User: Two sequences to start from.
Target, a HIT family hydrolase from a bacterium: MERLWAPWRMEFIKGARDTAGCIFCDNLGPENKLLLYKGNISAVMLNKFPYNNAHLLIFPLRHTRDIEDLASEEYQNLFALIQQSVSILRSELNPDGFNIGLNLGRAAGAGVDGHIHFHIVPRWNGDNNFMPVISETKVMPEHLDSAYNKLKPYFDKL
Starting binder, a 67-residue minibinder: NPNEEIARSAVRLLKSPEERADLLRRIYNHVEENPDQFNVKGAIRFVFDLAREFGVLDLLIAALKAQ

Modelled complex:
């Protein structure tokens, strides 16, 4: 039996452990050259393993798993940030469309199922998407640096 | 086309003709294995055009024959 035990202390301890090793929670510092924007409630990060060029991840700063757990302020802020992100991508990259959504749970294809995140994937008509091959090459870090440098100034203005 | 420019940049960043030809071989195979995801004729033309641009066409052809 623990010397100092209380149910609310166990929930606090479990919550802190649940954030350990989270790629979103652990990478919110300015040294992360995938982090495009960190607001007070939500953030935007480049996907290290993009489905297509400029694949973005939009997520709340609070480590939470399920979409129904988002507070009103959180989902309003997240959707506003999605709108701003689409506007930036449209003006700077001229995509013909977007896939926007999320995968809830590993059965739906989530790679990180402990921290909710939205995907924004820009698309171009007739585009030959070679990213699945390129993403496994040694040149992917340099490609991501280029995308970061192109987009970061616009996200800094938010 | 941004994906074609990304592929060109990736080839440019590789240092050897052999690495460049191997990347192009892998792109070729990916297109062939996923025909529903590409304009296959256009994508294959792009691969060979890029091989010519970087002077690795013979290496690419040899690599495709060897597999």
């Amino acid at each position: 039996m623990e010397r100092l035990w209380a149910p609310w202390r166990m929930e606090f301890i479990k919550g802190a452990r649940d954030t350990a090793g989270c790629i979103f929670c652990d990478n919110l510092g300015p040294e992360n050259k995938l982090l495009l924007y960190k607001g007070n409630i939500s953030a935007v990060m480049l996907n290290k393993f993009p489905y297509n060029n400029a694949h973005l991840l939009i997520f709340p700063l609070r480590h939470t798993r399920d979409i129904e757990d988002l507070a009103s302020e959180e989902y309003q802020n997240l959707f506003a940030l999605i709108q701003q992100s689409v506007s930036i991508l449209r003006s700077e990259l001229n995509p013909d469309g977007f896939n926007i959504g999320l995968n809830l749970g590993r059965a739906a294809g989530a790679g990180v199922d402990g921290h909710i995140h939205f995907h924004i994937v820009p698309r171009w008509n007739g585009d030959n998407n070679f990213m699945p091959v390129i993403s496994e090459t040694k040149v992917m870090p340099e490609h991501l640096d280029s995308a970061y440098n192109k987009l970061k100034p616009y996200f800094d203005k938010l | 086309n941004p994906n074609e420019e990304i592929a060109r940049s990736a080839v440019r960043l590789l240092k050897s003709p052999e690495e460049r030809a191997d990347l192009l071989r892998r792109i070729y195979n990916h297109v062939e294995e996923n025909p529903d995801q590409f304009n296959v004729k256009g994508a294959i033309r792009f691969v060979f055009d890029l091989a010519r641009e970087f002077g690795v066409l013979d290496l690419l052809i040899a690599a495709l024959k060897a597999q």
Which part of the target is in play?

Expert: A patch that mixes polar loops with a greasier helical face. The target's loops supply N52, N53, W124, G126, D127, N128, N129, F130, T137 and K138; its helices supply L93, M131, P132, V133, I134, V139, E142 and H143. The starting binder has no reliably predicted placement there, so its own contacts can't be described. Every structure and every outcome we discuss is a model's computation, not a laboratory measurement.

User: Take a mutant with three edits: N3->D and E4->Q in the binder's first helix, and E19->D in its second. How does it do?

Expert: It is predicted to bind worse than the starting design, which remains the best design so far. Neither version has a dependable placement on the target, so no contact explains the drop. The three edits also came together, so none can be singled out.

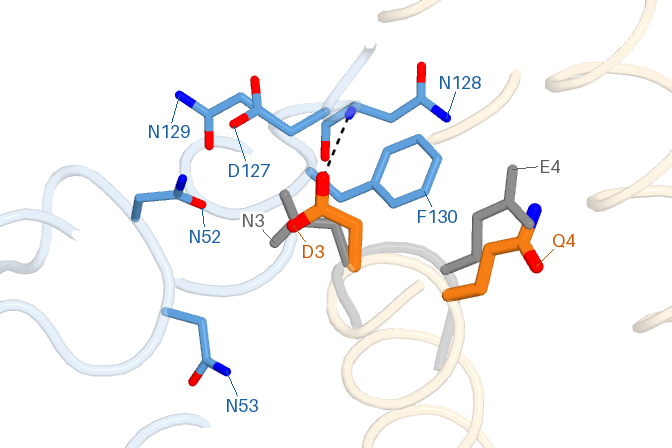
Binder edits N3->D and E4->Q near target residues N52, N53, D127, N128, N129 and F130, with the old side chain in gray, the new one in orange and the target in blue. Dashes in these pictures mark polar contacts in a single prediction; the text counts only contacts that most of the models share.

User: Now a single edit at the start of helix 1: P2->H.

Expert: Predicted binding is improved, and H2 is carried forward. P2 had no contacts that could be trusted. H2 forms an H-bond to the target's N53 and packs against N53 and W124. A likely reason is that histidine is both polar and aromatic, so it can serve an asparagine and a tryptophan at once, whereas proline's side chain offers no H-bond.

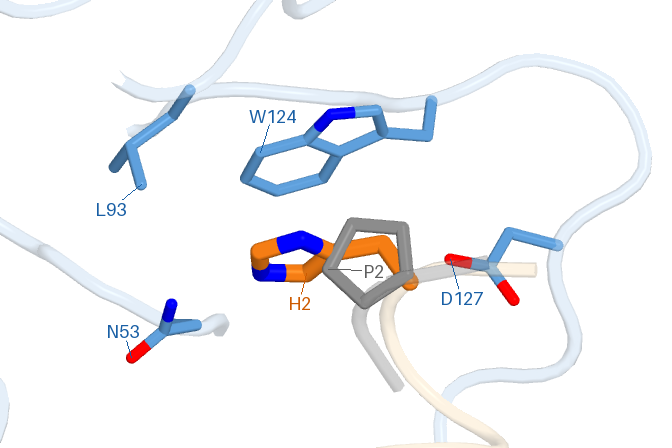
Binder edit P2->H beside target residues N53, L93, W124 and D127.

User: Further along helix 1, what about L13->T?

Expert: Predicted binding is unchanged, near enough, and L13 stays in the best design so far. L13 packs on the target's V139 and E142; T13 keeps only V139. Threonine is smaller, which probably explains the lost contact, but that contact seems to count for little.

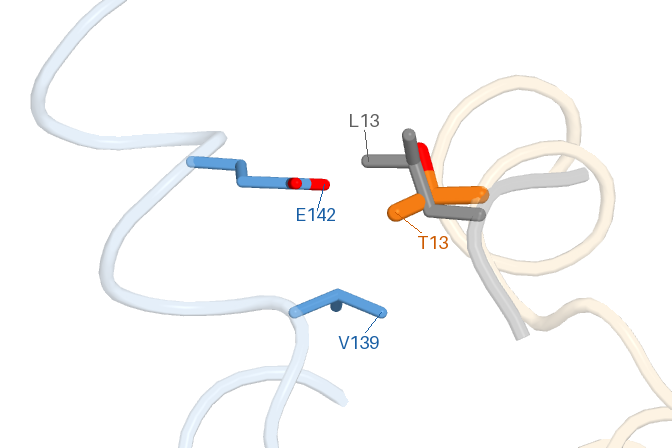
Binder edit L13->T beside target residues V139 and E142.

User: Next, three edits at once: N3->Q and I6->L in helix 1, with I27->L in helix 2.

Expert: This mutant is expected to be a much weaker binder, and it is set aside. In the best design so far, N3 H-bonds to the target's N52 and D127 and packs on D127 and N129. I6 packs on N53, M131 and H143, and I27 on F130 and V133. With the edits, none of the three positions has a reliable contact left. All three replacements are chemically mild, so the interface may depend on side-chain shape here, but the blame can't be divided among them.

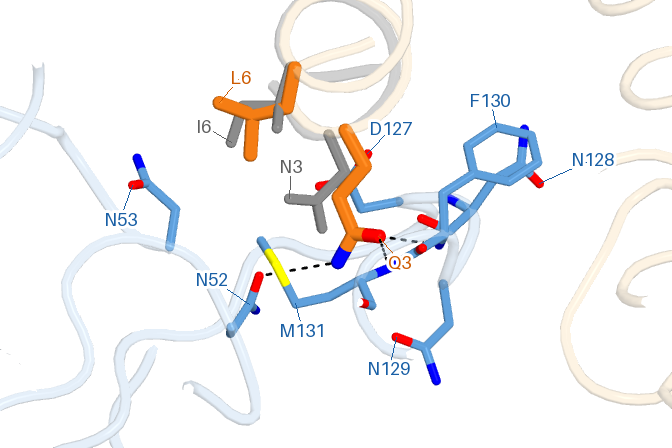
Binder edits N3->Q and I6->L near target residues N52, N53, D127, N128, N129, F130 and M131.

User: And R26->K, alone, in helix 2?

Expert: The edit is predicted to be neutral, so R26 stays for now. R26 packs on the target's V133 and makes a salt bridge with E136. K26 keeps its positive charge but only grazes V133, and the salt bridge is gone. Presumably that bridge adds little to the predicted binding.

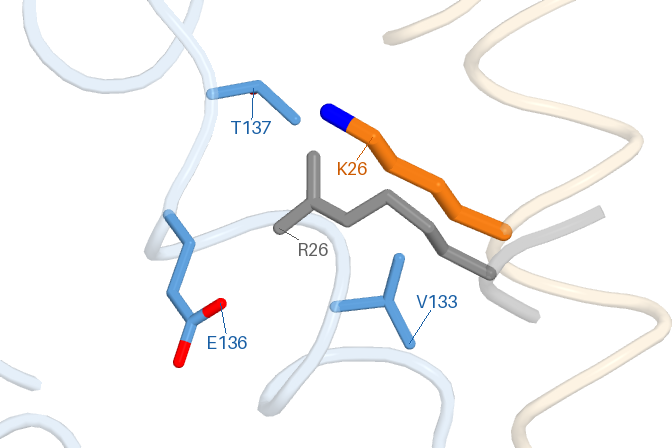
Binder edit R26->K beside target residues V133, E136 and T137.

User: Another three together: N1->L at the binder's very first residue, then I6->S and L13->R in helix 1.

Expert: It is predicted to bind worse, and the best design so far stands. N1 has only light contact with the target's G126 and D127, while L1 packs on D127. R13 keeps L13's packing on V139 and E142 and adds a salt bridge with E142. At position 6, though, firm packing on N53, M131 and H143 shrinks to a light touch on N53, I134 and H143. The loss of isoleucine's greasy bulk may outweigh the gains, though no mutant tests I6->S alone.

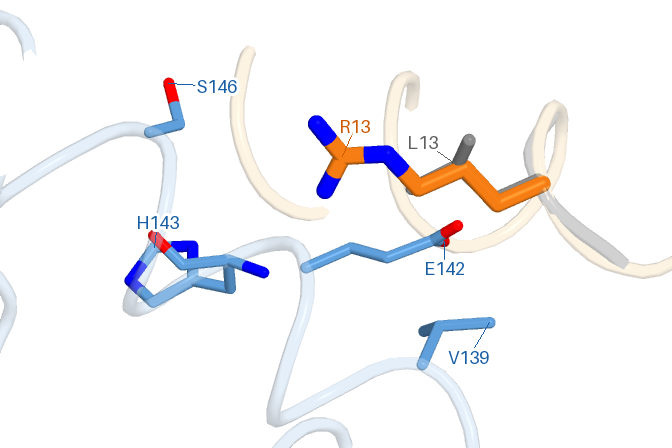
Binder edit L13->R beside target residues V139, E142, H143 and S146.

User: What if N1->K, R26->K and I27->F are combined?

Expert: The combination is expected to be a much stronger binder, and all three edits are carried forward. K1 H-bonds to the backbone of the target's G126 and packs on D127. K26 again gives up the salt bridge with E136. F27 keeps I27's packing on F130 and V133 and adds I134, plausibly because phenylalanine is larger and aromatic.

The neighbors change too. E4 gains an H-bond to N128 and a backbone H-bond to D127, though its negative charge now lies close to D127's. N3 loses its H-bond to D127, A7 its packing on F130, and N39 its backbone H-bond to N128. R26->K was neutral alone, so the gain probably comes from K1, F27 or both.

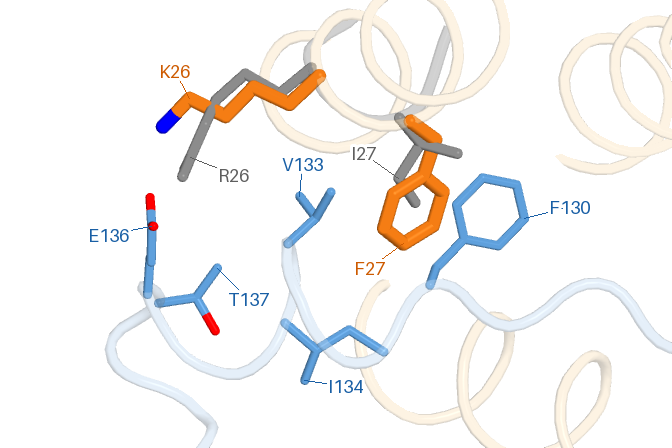
Binder edits I27->F and R26->K near target residues F130, V133, I134, E136 and T137.

User: Then A10->F in helix 1, with E19->D and V31->L in helix 2.

Expert: Together they are predicted to destabilize the complex badly, so none is kept. A10 packs on the target's I134; F10 reaches P50 and Y51 as well. E19 has a salt bridge with K138, but D19 holds no steady contact. V31 packs on F130, while L31 packs on N129 instead. The whole binder also shifts, and H2 loses its backbone H-bond to D127. One possible reading is that the much larger F10 doesn't fit where alanine did, but the other two edits could share the fault.

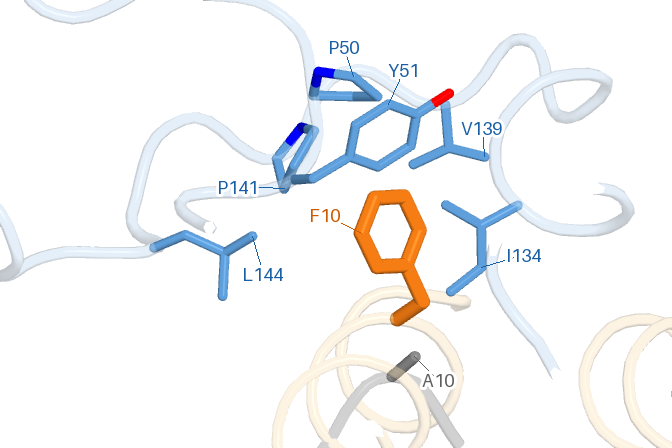
Binder edit A10->F near target residues P50, Y51, I134, V139, P141 and L144.

User: Suppose position 2 goes back to proline: H2->P.

Expert: Predicted binding is reduced, and H2 stays. H2 H-bonds to the target's N53, packs on L93 and W124, and makes a backbone H-bond to D127. P2 retains only the packing on W124. N3 gains an H-bond to D127 and I6 packs on M131, but that isn't enough to compensate. The result agrees with the earlier P2->H edit: a side chain that can H-bond seems useful here.

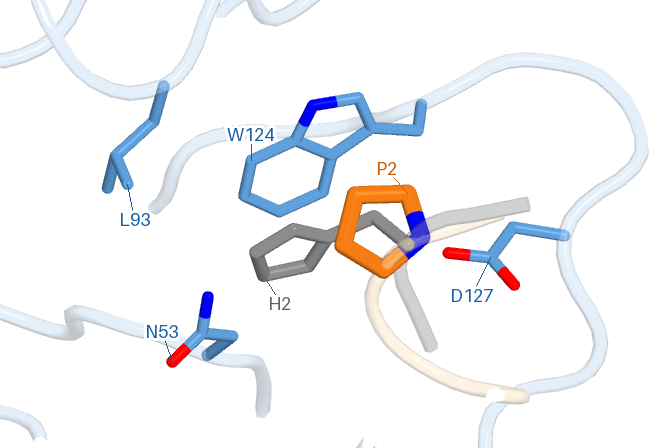
Binder edit H2->P beside target residues N53, L93, W124 and D127.

User: E4 sits close to the target's D127, and both are negative. What does E4->K do?

Expert: It is predicted to be deleterious, so E4 remains. The edit does remove the like charge near D127, and position 4 keeps its backbone H-bond to that residue. But K4 loses E4's H-bond to the target's N128 and its packing there, and N3 loses its H-bond to N52. It seems that the polar contacts matter more than relieving the charge clash.

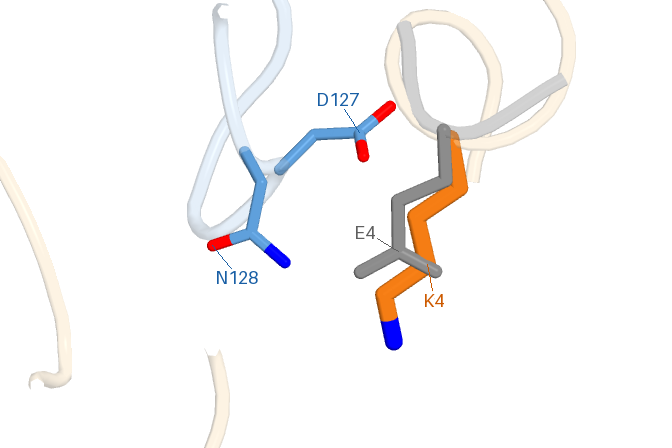
Binder edit E4->K beside target residues D127 and N128.

User: And L23->E, in helix 2?

Expert: This one is expected to be a far weaker binder, and L23 stays. The contacts don't explain so large a drop. L23 only grazes the target's V133 and T137, and E23 grazes those two plus I134. Elsewhere A7 gains packing on F130 and L14 loses its packing on K138. Placing a charge where a greasy side chain sat may be costly in itself, but that is a guess.

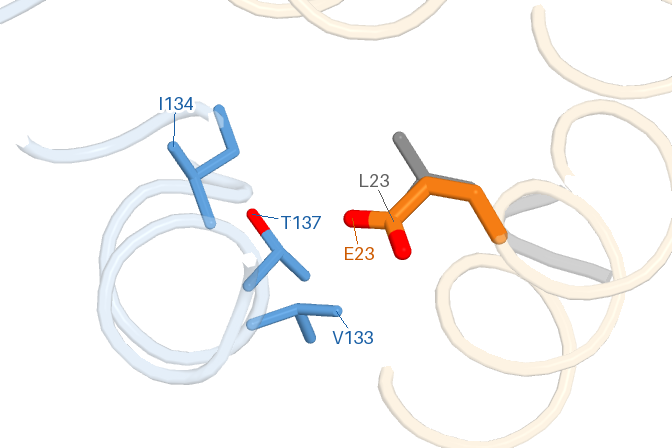
Binder edit L23->E beside target residues V133, I134 and T137.

User: Three more: L13->M in helix 1, with G42->E and V47->E in helix 3.

Expert: The trio is predicted to be beneficial, and all three edits join the best design so far. M13 packs on the target's V139 and E142 just as L13 did. E42, like G42, only skims N128. E47 packs on F130, where V47 merely touched it, perhaps because glutamate is longer. E4 loses its packing on N128. These changes are small, and nothing shows which edit matters.

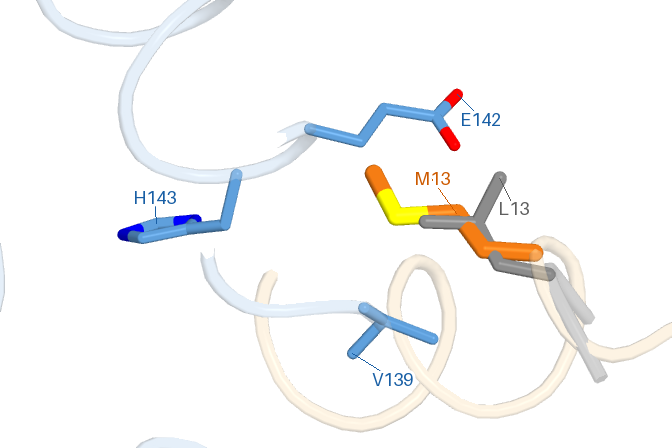
Binder edit L13->M beside target residues V139, E142 and H143.

User: How about N3->Q in helix 1, H30->N in helix 2 and F38->Y in the loop before helix 3?

Expert: Predicted binding is sharply reduced, and the mutant is dropped. Q3 keeps N3's H-bond to the target's N52, its backbone H-bond to D127 and its packing on D127 and N129, and adds N128. N30 loses H30's packing on P132 but keeps V133. Y38 loses F38's packing on N129 while gaining an H-bond to that residue's backbone. The clearest loss is at E4, which gives up its H-bond to N128 and its backbone H-bond to D127. Glutamine's extra length might disturb that neighbor, but the three edits can't be separated.

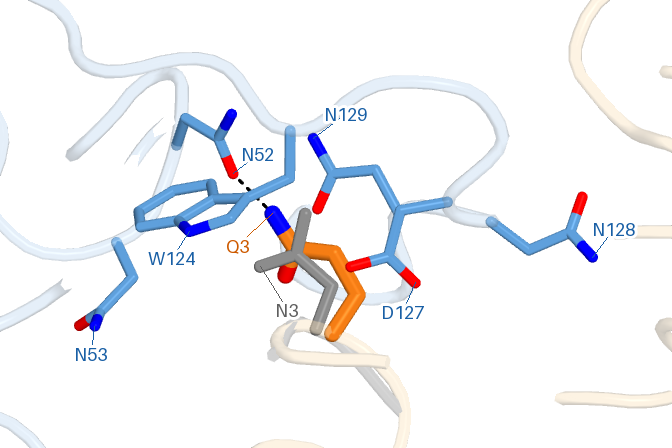
Binder edit N3->Q near target residues N52, N53, W124, D127, N128 and N129.

User: Back to the first residue, with K1->M alone.

Expert: That mutant is predicted to bind worse, so K1 is kept. K1 H-bonds to the backbone of the target's G126; M1 has only a faint contact with D127. Methionine is of similar length but uncharged and unable to make that H-bond, which likely accounts for the loss.

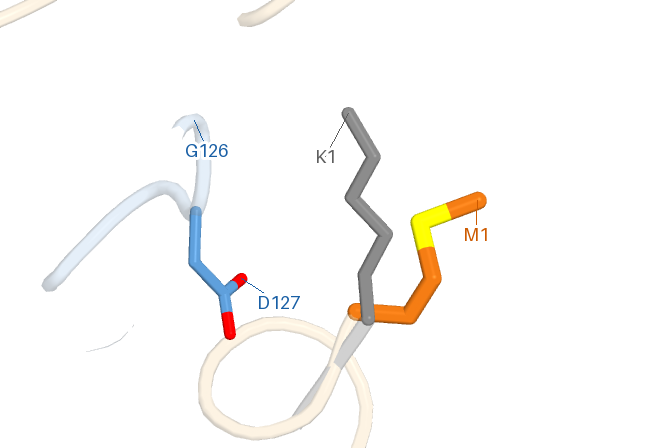
Binder edit K1->M beside target residues G126 and D127.

User: In helix 3, A43->T?

Expert: The edit is predicted to destabilize the complex, and A43 stays. Judged at position 43 alone, that is surprising: A43 barely meets the target's N128, while T43 H-bonds to N128 and packs on it and on F130. The costs appear in helix 1, where N3 loses its H-bond to N52 and E4 its backbone H-bond to D127. Perhaps the bulkier threonine slightly displaces the binder.

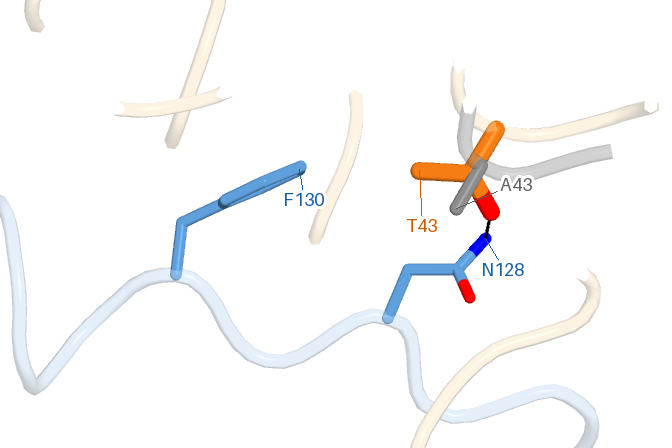
Binder edit A43->T beside target residues N128 and F130.

User: And K1->E together with E19->M and F27->V?

Expert: Predicted binding is much reduced, and the best design so far is unchanged. K1 had its H-bond to the backbone of the target's G126, E19 its salt bridge with K138, and F27 its packing on F130, V133 and I134. None of the replacements has a contact that can be relied on. The mutant gives up a positive charge, a negative charge and an aromatic ring, any of which may contribute.

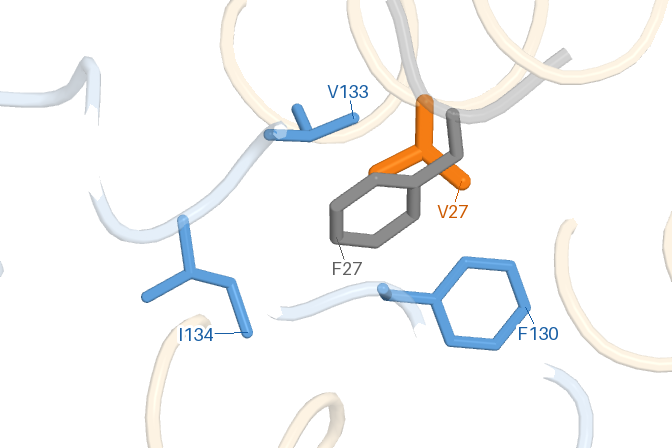
Binder edit F27->V beside target residues F130, V133 and I134.

User: So which design comes out on top overall?

Expert: The one carrying K1, H2, M13, K26, F27, E42 and E47. It is predicted to bind far better than the starting design, with a confidently modelled interface.
Best design: KHNEEIARSAVRMLKSPEERADLLRKFYNHVEENPDQFNVKEAIRFEFDLAREFGVLDLLIAALKAQ

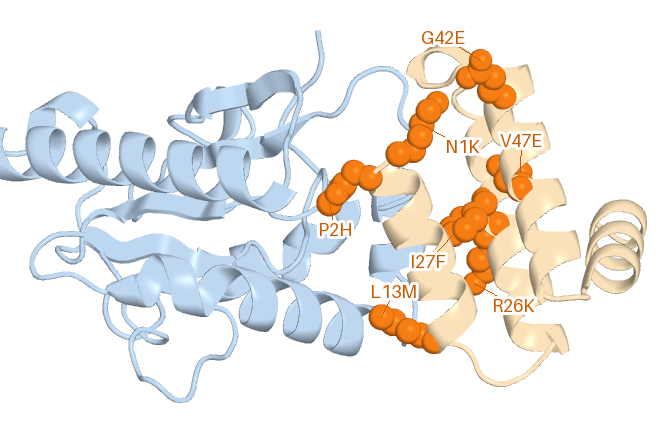
The whole final complex, with the target in pale blue, the binder in pale orange and the side chains that differ from the start as orange spheres.

User: What does this target want from a binder, then?

Expert: The predictions favor polar side chains at the start of helix 1, facing the target's loops. Position 2 wants histidine rather than proline, a preference seen in both directions. Position 1 wants lysine, which reaches the backbone of G126; methionine alone is predicted to be worse. Position 4 favors glutamate over lysine, despite D127 nearby. N3 is worth keeping for its H-bonds, although aspartate and glutamine were tried there only alongside other edits.

Facing the greasier surface, the predictions favor phenylalanine at 27, against F130, V133 and I134, and isoleucine at 6. The alternatives at both positions were tested only in groups. Leucine at 23 should not become glutamate, even though its contacts don't show why. E19, paired with K138, is a sensible one to keep, but its replacements never stood alone either.

Some positions are forgiving: 26 takes arginine or lysine, and 13 takes leucine or threonine equally well. M13, E42 and E47 arrived together, so their shared benefit can't be assigned.

What to avoid is bulk added for its own sake. Threonine at 43 gains contacts and is still predicted to bind worse, and phenylalanine at 10 belongs to a mutant that fares much worse. A new contact is predicted to help only if the H-bonds around N52, D127 and N128 survive it.